Designing a minibinder against a Clostridium DEAD/DEAH box helicase

The starting design is a 91-residue minibinder that lays its second and third helices against a DEAD/DEAH box helicase from Clostridium, of which the sequence here may be a single domain. All structures and outcomes below are predictions from a model, and none has been checked by experiment.

Target sequence: MNKYSSYSLKLINKISEAKEISYYELKKIFSKYEDEKDDKMNKKFDLDIELEKLEQKGLVAQEDGMIIFEGA

Starting design: SNQEKKAEFISLTEQIFAQAEIAKKNPMEAEELDNIVDEGTSVLIELGHFIKTAAGALSKEELAALQKYFQSLYETLKFLDELAEKAKANQ

Modelled complex:
Amino acid sequence: MNKYSSYSLKLINKISEAKEISYYELKKIFSKYEDEKDDKMNKKFDLDIELEKLEQKGLVAQEDGMIIFEGA
Amino acid sequence: SNQEKKAEFISLTEQIFAQAEIAKKNPMEAEELDNIVDEGTSVLIELGHFIKTAAGALSKEELAALQKYFQSLYETLKFLDELAEKAKANQ
């Protein structure tokens, strides 16, 4: 899967549970998953890329370093 | 058209629901579950986007129905992801 993955769902879950969570806190939580995938190419999960995708789709918003869940 | 997209999202969502019902009755391997979750997460994100962008073109009843599909799909995917994690732990 190249567009979205189960890690994208885990990201959505964490943001939704928190309602609002700092980028820094998300980076700490999800850095482990980037390491776990251990890919010879680019990492399979990139938090910045996934957040941008979710923001473009309107599922999250970013304000002053906070990530806000805006689901449907 | 928006009506065609609405029908497509409902169909895709119902397919994921059907897979979840199968998974409840018969254990699936972690890789199979992960693939279903990957596909379903793409549907979830695109459906959420569709709801936000098509709100002005859909009736209140249609929007409410799609929002209910979104929430049900989200809960279904959380269930499938939990099953996938359990299957990985039992390898």

On binder helix 2, I45 sits among target Y4, I12, L54, K57 and L59. Binder E46 forms a salt bridge with target K57, while binder H49 and K52 hydrogen-bond to the target backbone at K57 and E70, respectively. On helix 3, binder F70 rests on target A72, binder Y74 and L77 cover target L9, and binder D81 and E85 pair with target K10. Every edit is made on the binder, and each trial is built on and compared with the running best.

1. With D34N and D38L, predicted binding is improved, and this becomes the running best. Both edits remove a negative charge from helix 2. Binder D34 only grazes target S6, and N34 has no lasting contact. Binder L38 still lies against target S5 but cannot make the aspartate's hydrogen bond to the S6 backbone. Elsewhere, binder E46 gains a hydrogen bond to target Y4. This trial alone cannot tell which edit helps.

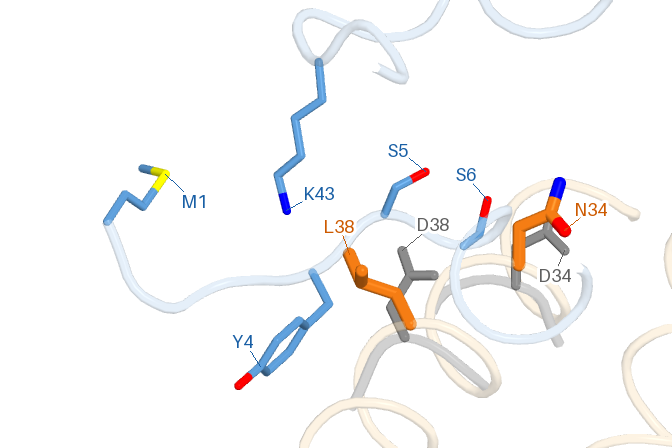
D34N and D38L near target Y4, S5 and S6, with old side chains in gray, new ones in orange and target residues in blue. These views use one predicted model apiece and draw its polar contacts as dashes; the description keeps to bonds found in a majority of the models.

2. T41Y and K78M together score far below the running best. Binder T41, on helix 2, lies against target S8 and L9, and binder K78, on helix 3, just reaches target L9 and N13. The edited binder cannot be placed reliably on the target. Tyrosine may be too large for the threonine's space, but the two edits are not separated.

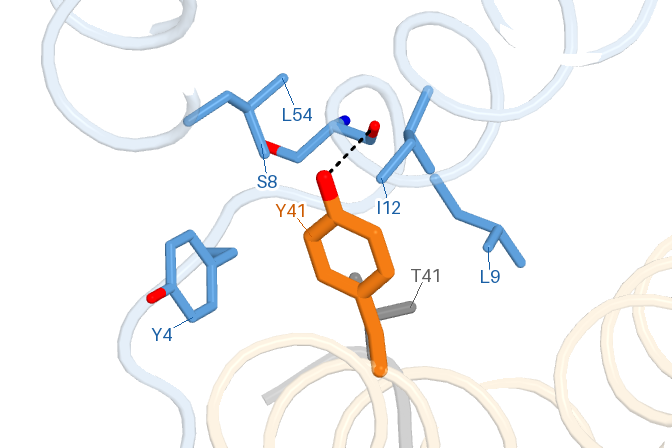
T41Y with target Y4, S8, L9, I12 and L54.

3. H49D and K52D, both on helix 2, make the modelled interaction much weaker. The original side chains hydrogen-bond to the target backbone at K57 and E70. Aspartate is shorter and normally cannot donate a hydrogen bond, which may explain the loss, although the new complex is too uncertain to inspect.

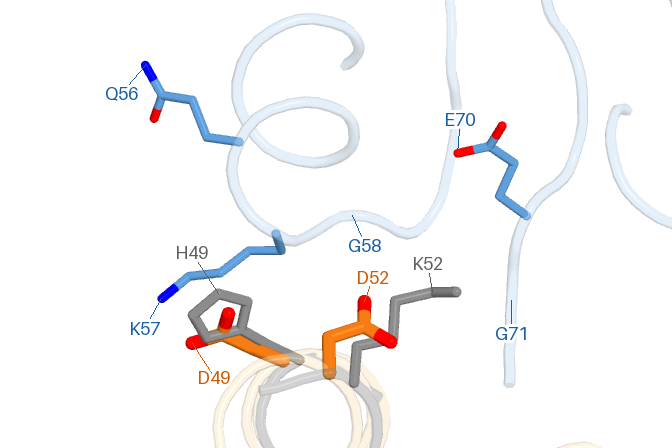
H49D and K52D beside target K57, G58 and E70.

4. L38D gives what is expected to be a stronger binder, and it is carried forward. The restored aspartate contacts target S6, where leucine lay against S5, and a polar side chain plausibly suits these serines better. The running best now differs from the start only by D34N, so that edit is favorable by itself, though no direct contact explains why.

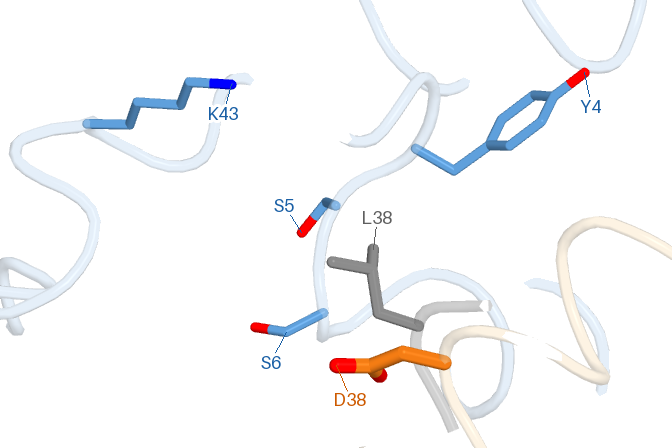
L38D near target Y4, S5 and S6.

5. With I45V, predicted binding is reduced. Valine keeps the contacts with target Y4, K57 and L59 but, being one carbon smaller, no longer reaches I12 and L54. It probably fills this largely hydrophobic patch less completely. The running best keeps its isoleucine.

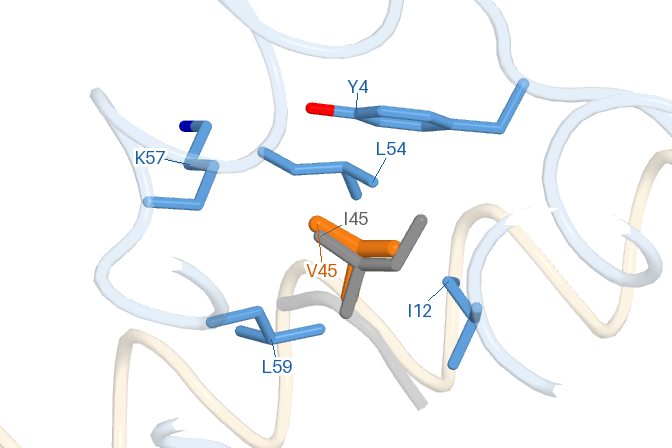
I45V among target Y4, I12, L54, K57 and L59.

6. K78G scores far below the running best. The lysine only skims target L9 and N13, and glycine retains a faint contact with L9. So small a difference does not explain the drop. Loss of the positive charge could contribute, as could glycine's tendency to destabilize helices.

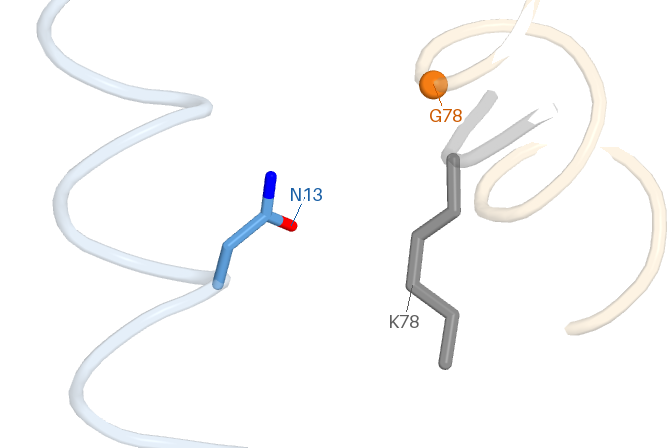
K78G opposite target N13.

7. The modelled interaction gets much weaker with K78L. Leucine settles against target L9 and N13 more fully than lysine does, so added contact is no guarantee of a gain. Since leucine is also comfortable in a helix, the missing charge is a better common explanation for this result and the glycine one.

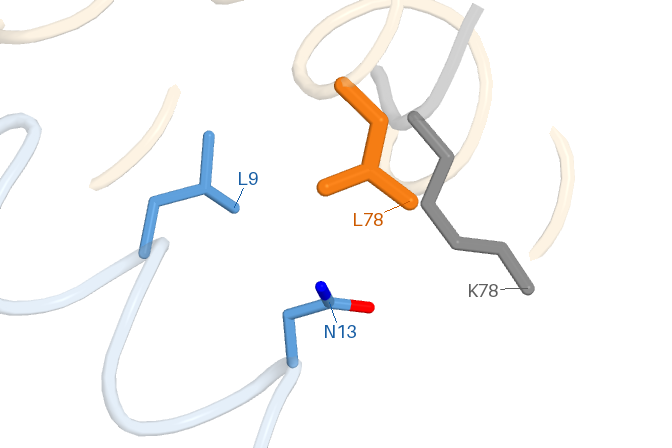
K78L with target L9 and N13.

8. H49D, now on its own, greatly reduces predicted binding. The aspartate stays against target K57 and even forms a salt bridge with it, but the hydrogen bond to the K57 backbone is gone, and binder E46 loses its packing against the same lysine. An extra charge pair seems a poor substitute for the histidine's backbone bond.

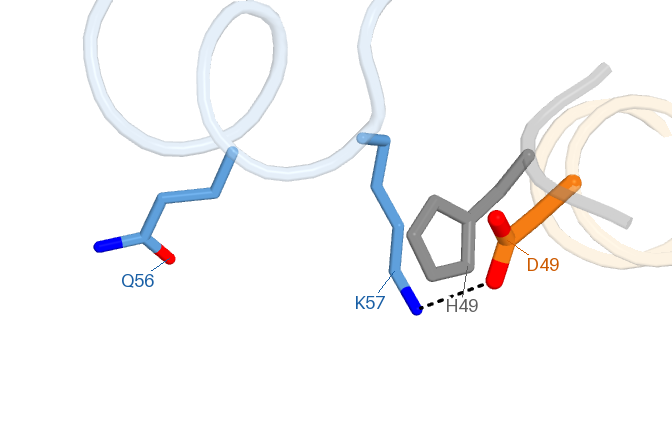
H49D beside target Q56 and K57.

9. F70Y, on helix 3, is expected to make a much weaker binder. Either ring rests on target A72, so the contacts at this position offer no explanation. One possibility is that the added hydroxyl is costly to take out of water here.

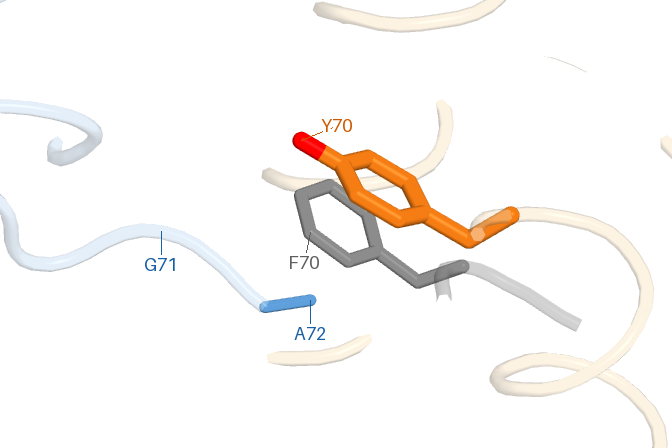
F70Y next to target G71 and A72.

10. V37L and K52L, both on helix 2, leave predicted binding sharply reduced. Binder position 37 shifts its contact from target L9 to S6. Binder L52 still meets target G58 but has no amino group to bond to the backbone of target E70. That lost bond is a plausible cause, though neither edit is isolated. A new salt bridge between binder K88 and target E36 does not rescue the design.

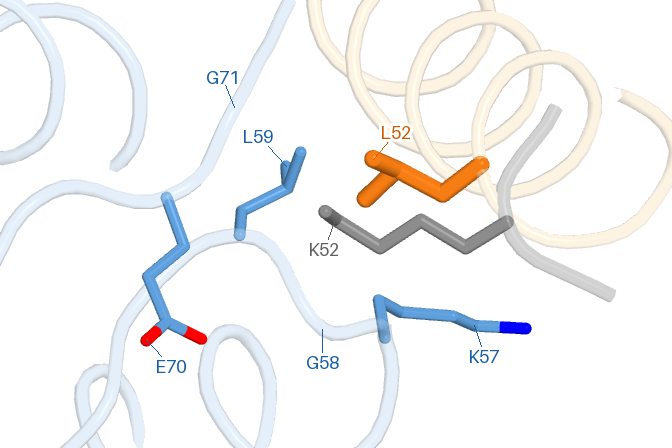
K52L with target G58, E70 and G71.

11. With S42T, on helix 2, the design scores far below the running best. Serine and threonine both lie against target Y4, and the contacts leave the size of the loss unexplained. Threonine's branched side chain may fit this helical position less well.

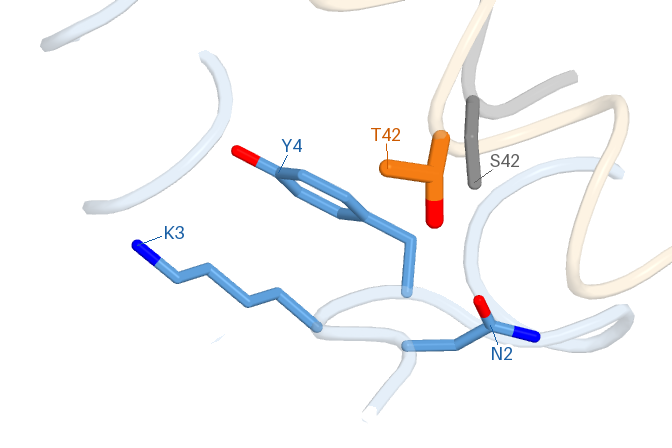
S42T near target N2, K3 and Y4.

12. K78A makes the modelled interaction much weaker. Alanine, like lysine, only brushes target L9 and N13, while nearby binder Y74 loses its contact with L9. Glycine, leucine and alanine differ in size and helix preference but are all neutral, which suggests that the lysine's charge matters.

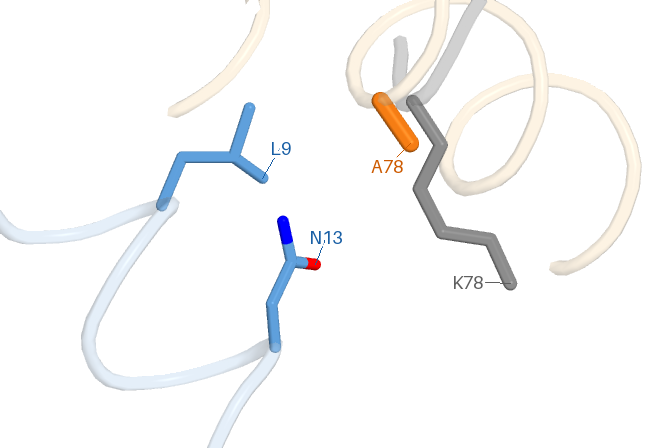
K78A opposite target L9 and N13.

13. Predicted binding is greatly reduced by H49Q. Glutamine still touches target K57 and hydrogen-bonds to it, but the bond to the backbone is lost. As with aspartate, the inference is that histidine's shape and backbone bond are hard to replace with another polar contact.

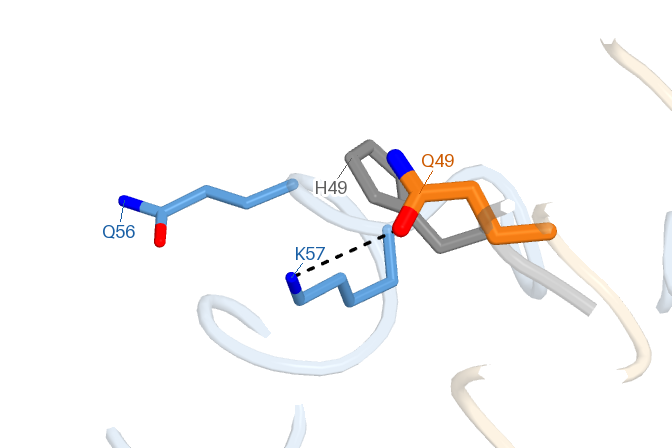
H49Q beside target Q56 and K57.

14. The design with E31N and L77F is expected to be a far weaker binder. Binder E31, on helix 2, has only a glancing contact with target K40, while binder L77 sits on target L9. No dependable arrangement of the complex emerges after the edits. Phenylalanine may crowd L9, but the lost charge could also be responsible.

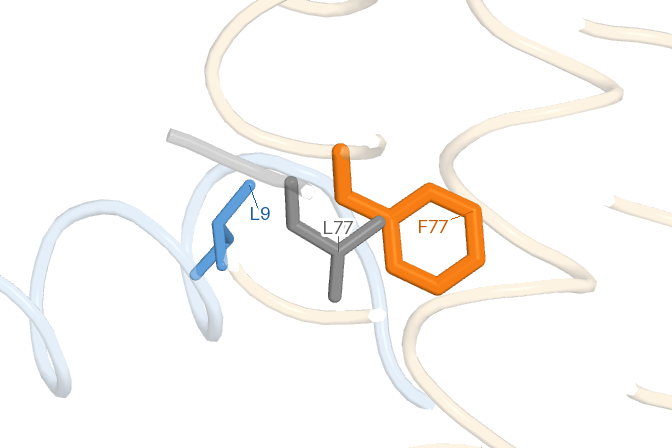
L77F with target L9.

15. F70Q scores far below the running best. Glutamine hardly reaches target A72, and binder I51 loses its contact with that residue too. Together with the tyrosine result, this suggests that the site prefers a wholly nonpolar side chain.

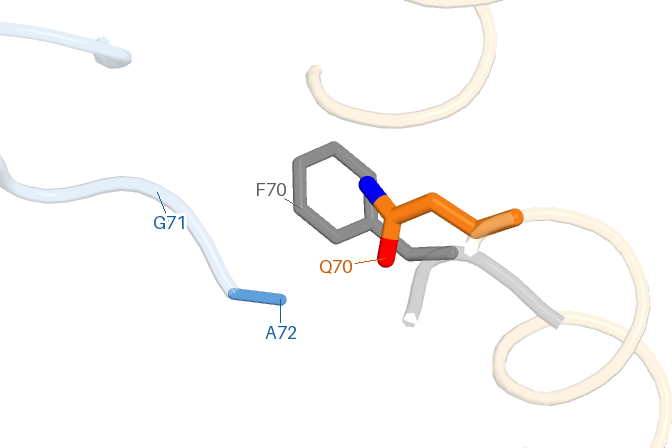
F70Q next to target G71 and A72.

16. With I45V and Y74K, the modelled interaction gets stronger, and both edits are kept. Binder V45 again gives up target I12 and L54. On helix 3, Y74 lay against target L9 and I12 and hydrogen-bonded to N13, whereas K74 contacts and hydrogen-bonds to target S16. Because I45V alone is unfavorable in the same background, the gain traces to Y74K, at least alongside valine. Lysine may suit this polar part of the target helix, where the acidic E17 follows S16.

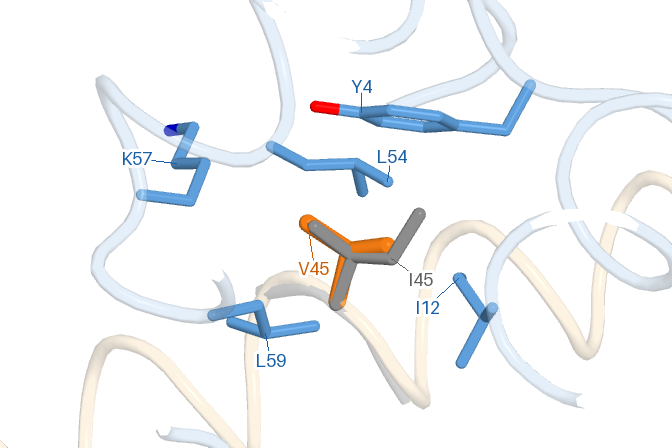
I45V amid target Y4, I12, L54, K57 and L59.

The best design overall carries D34N, I45V and Y74K. It scores far above the start, and its interface is predicted with confidence.

Final design: SNQEKKAEFISLTEQIFAQAEIAKKNPMEAEELNNIVDEGTSVLVELGHFIKTAAGALSKEELAALQKYFQSLKETLKFLDELAEKAKANQ

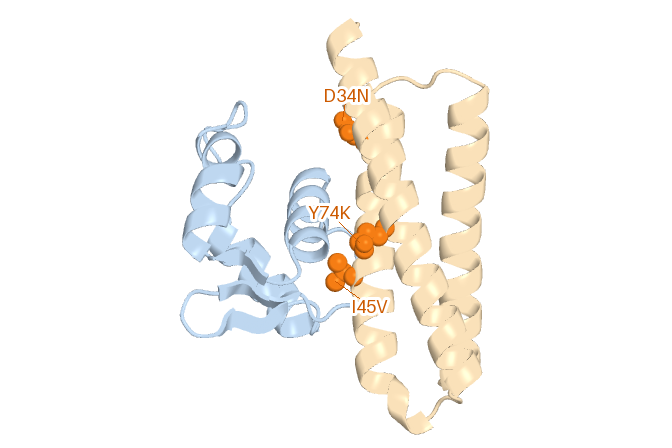
The whole final complex, with the target in pale blue, the binder in pale orange and the side chains that differ from the start as orange spheres.

The predictions favor a nonpolar center bordered by specific polar contacts. On binder helix 2, position 45 calls for an aliphatic side chain against target Y4 and L59. Isoleucine does better than valine beside binder Y74, and it is untested beside K74. Histidine is preferred at binder position 49 for the backbone of target K57, and probably lysine at 52 for the backbone of target E70. Serine at 42, aspartate at 38 and asparagine at 34 are also favored.

On binder helix 3, the predictions favor phenylalanine at 70, against target F69, G71 and A72, and lysines at 74 and 78. In the final complex, binder K74 bonds to target S16 and binder K78 forms a salt bridge with target E17, consistent with a role for its charge. The salt bridges from binder E46 to target K57, and from binder D81 and E85 to target K10, are also present, though no edit tests them.

The changes to avoid in the binder, as modelled, are neutral residues at 78, polar groups at 70, aspartate or glutamine at 49 and threonine at 42. Aromatic rings at 41 and 77 are also suspect, although each is tried only together with another edit.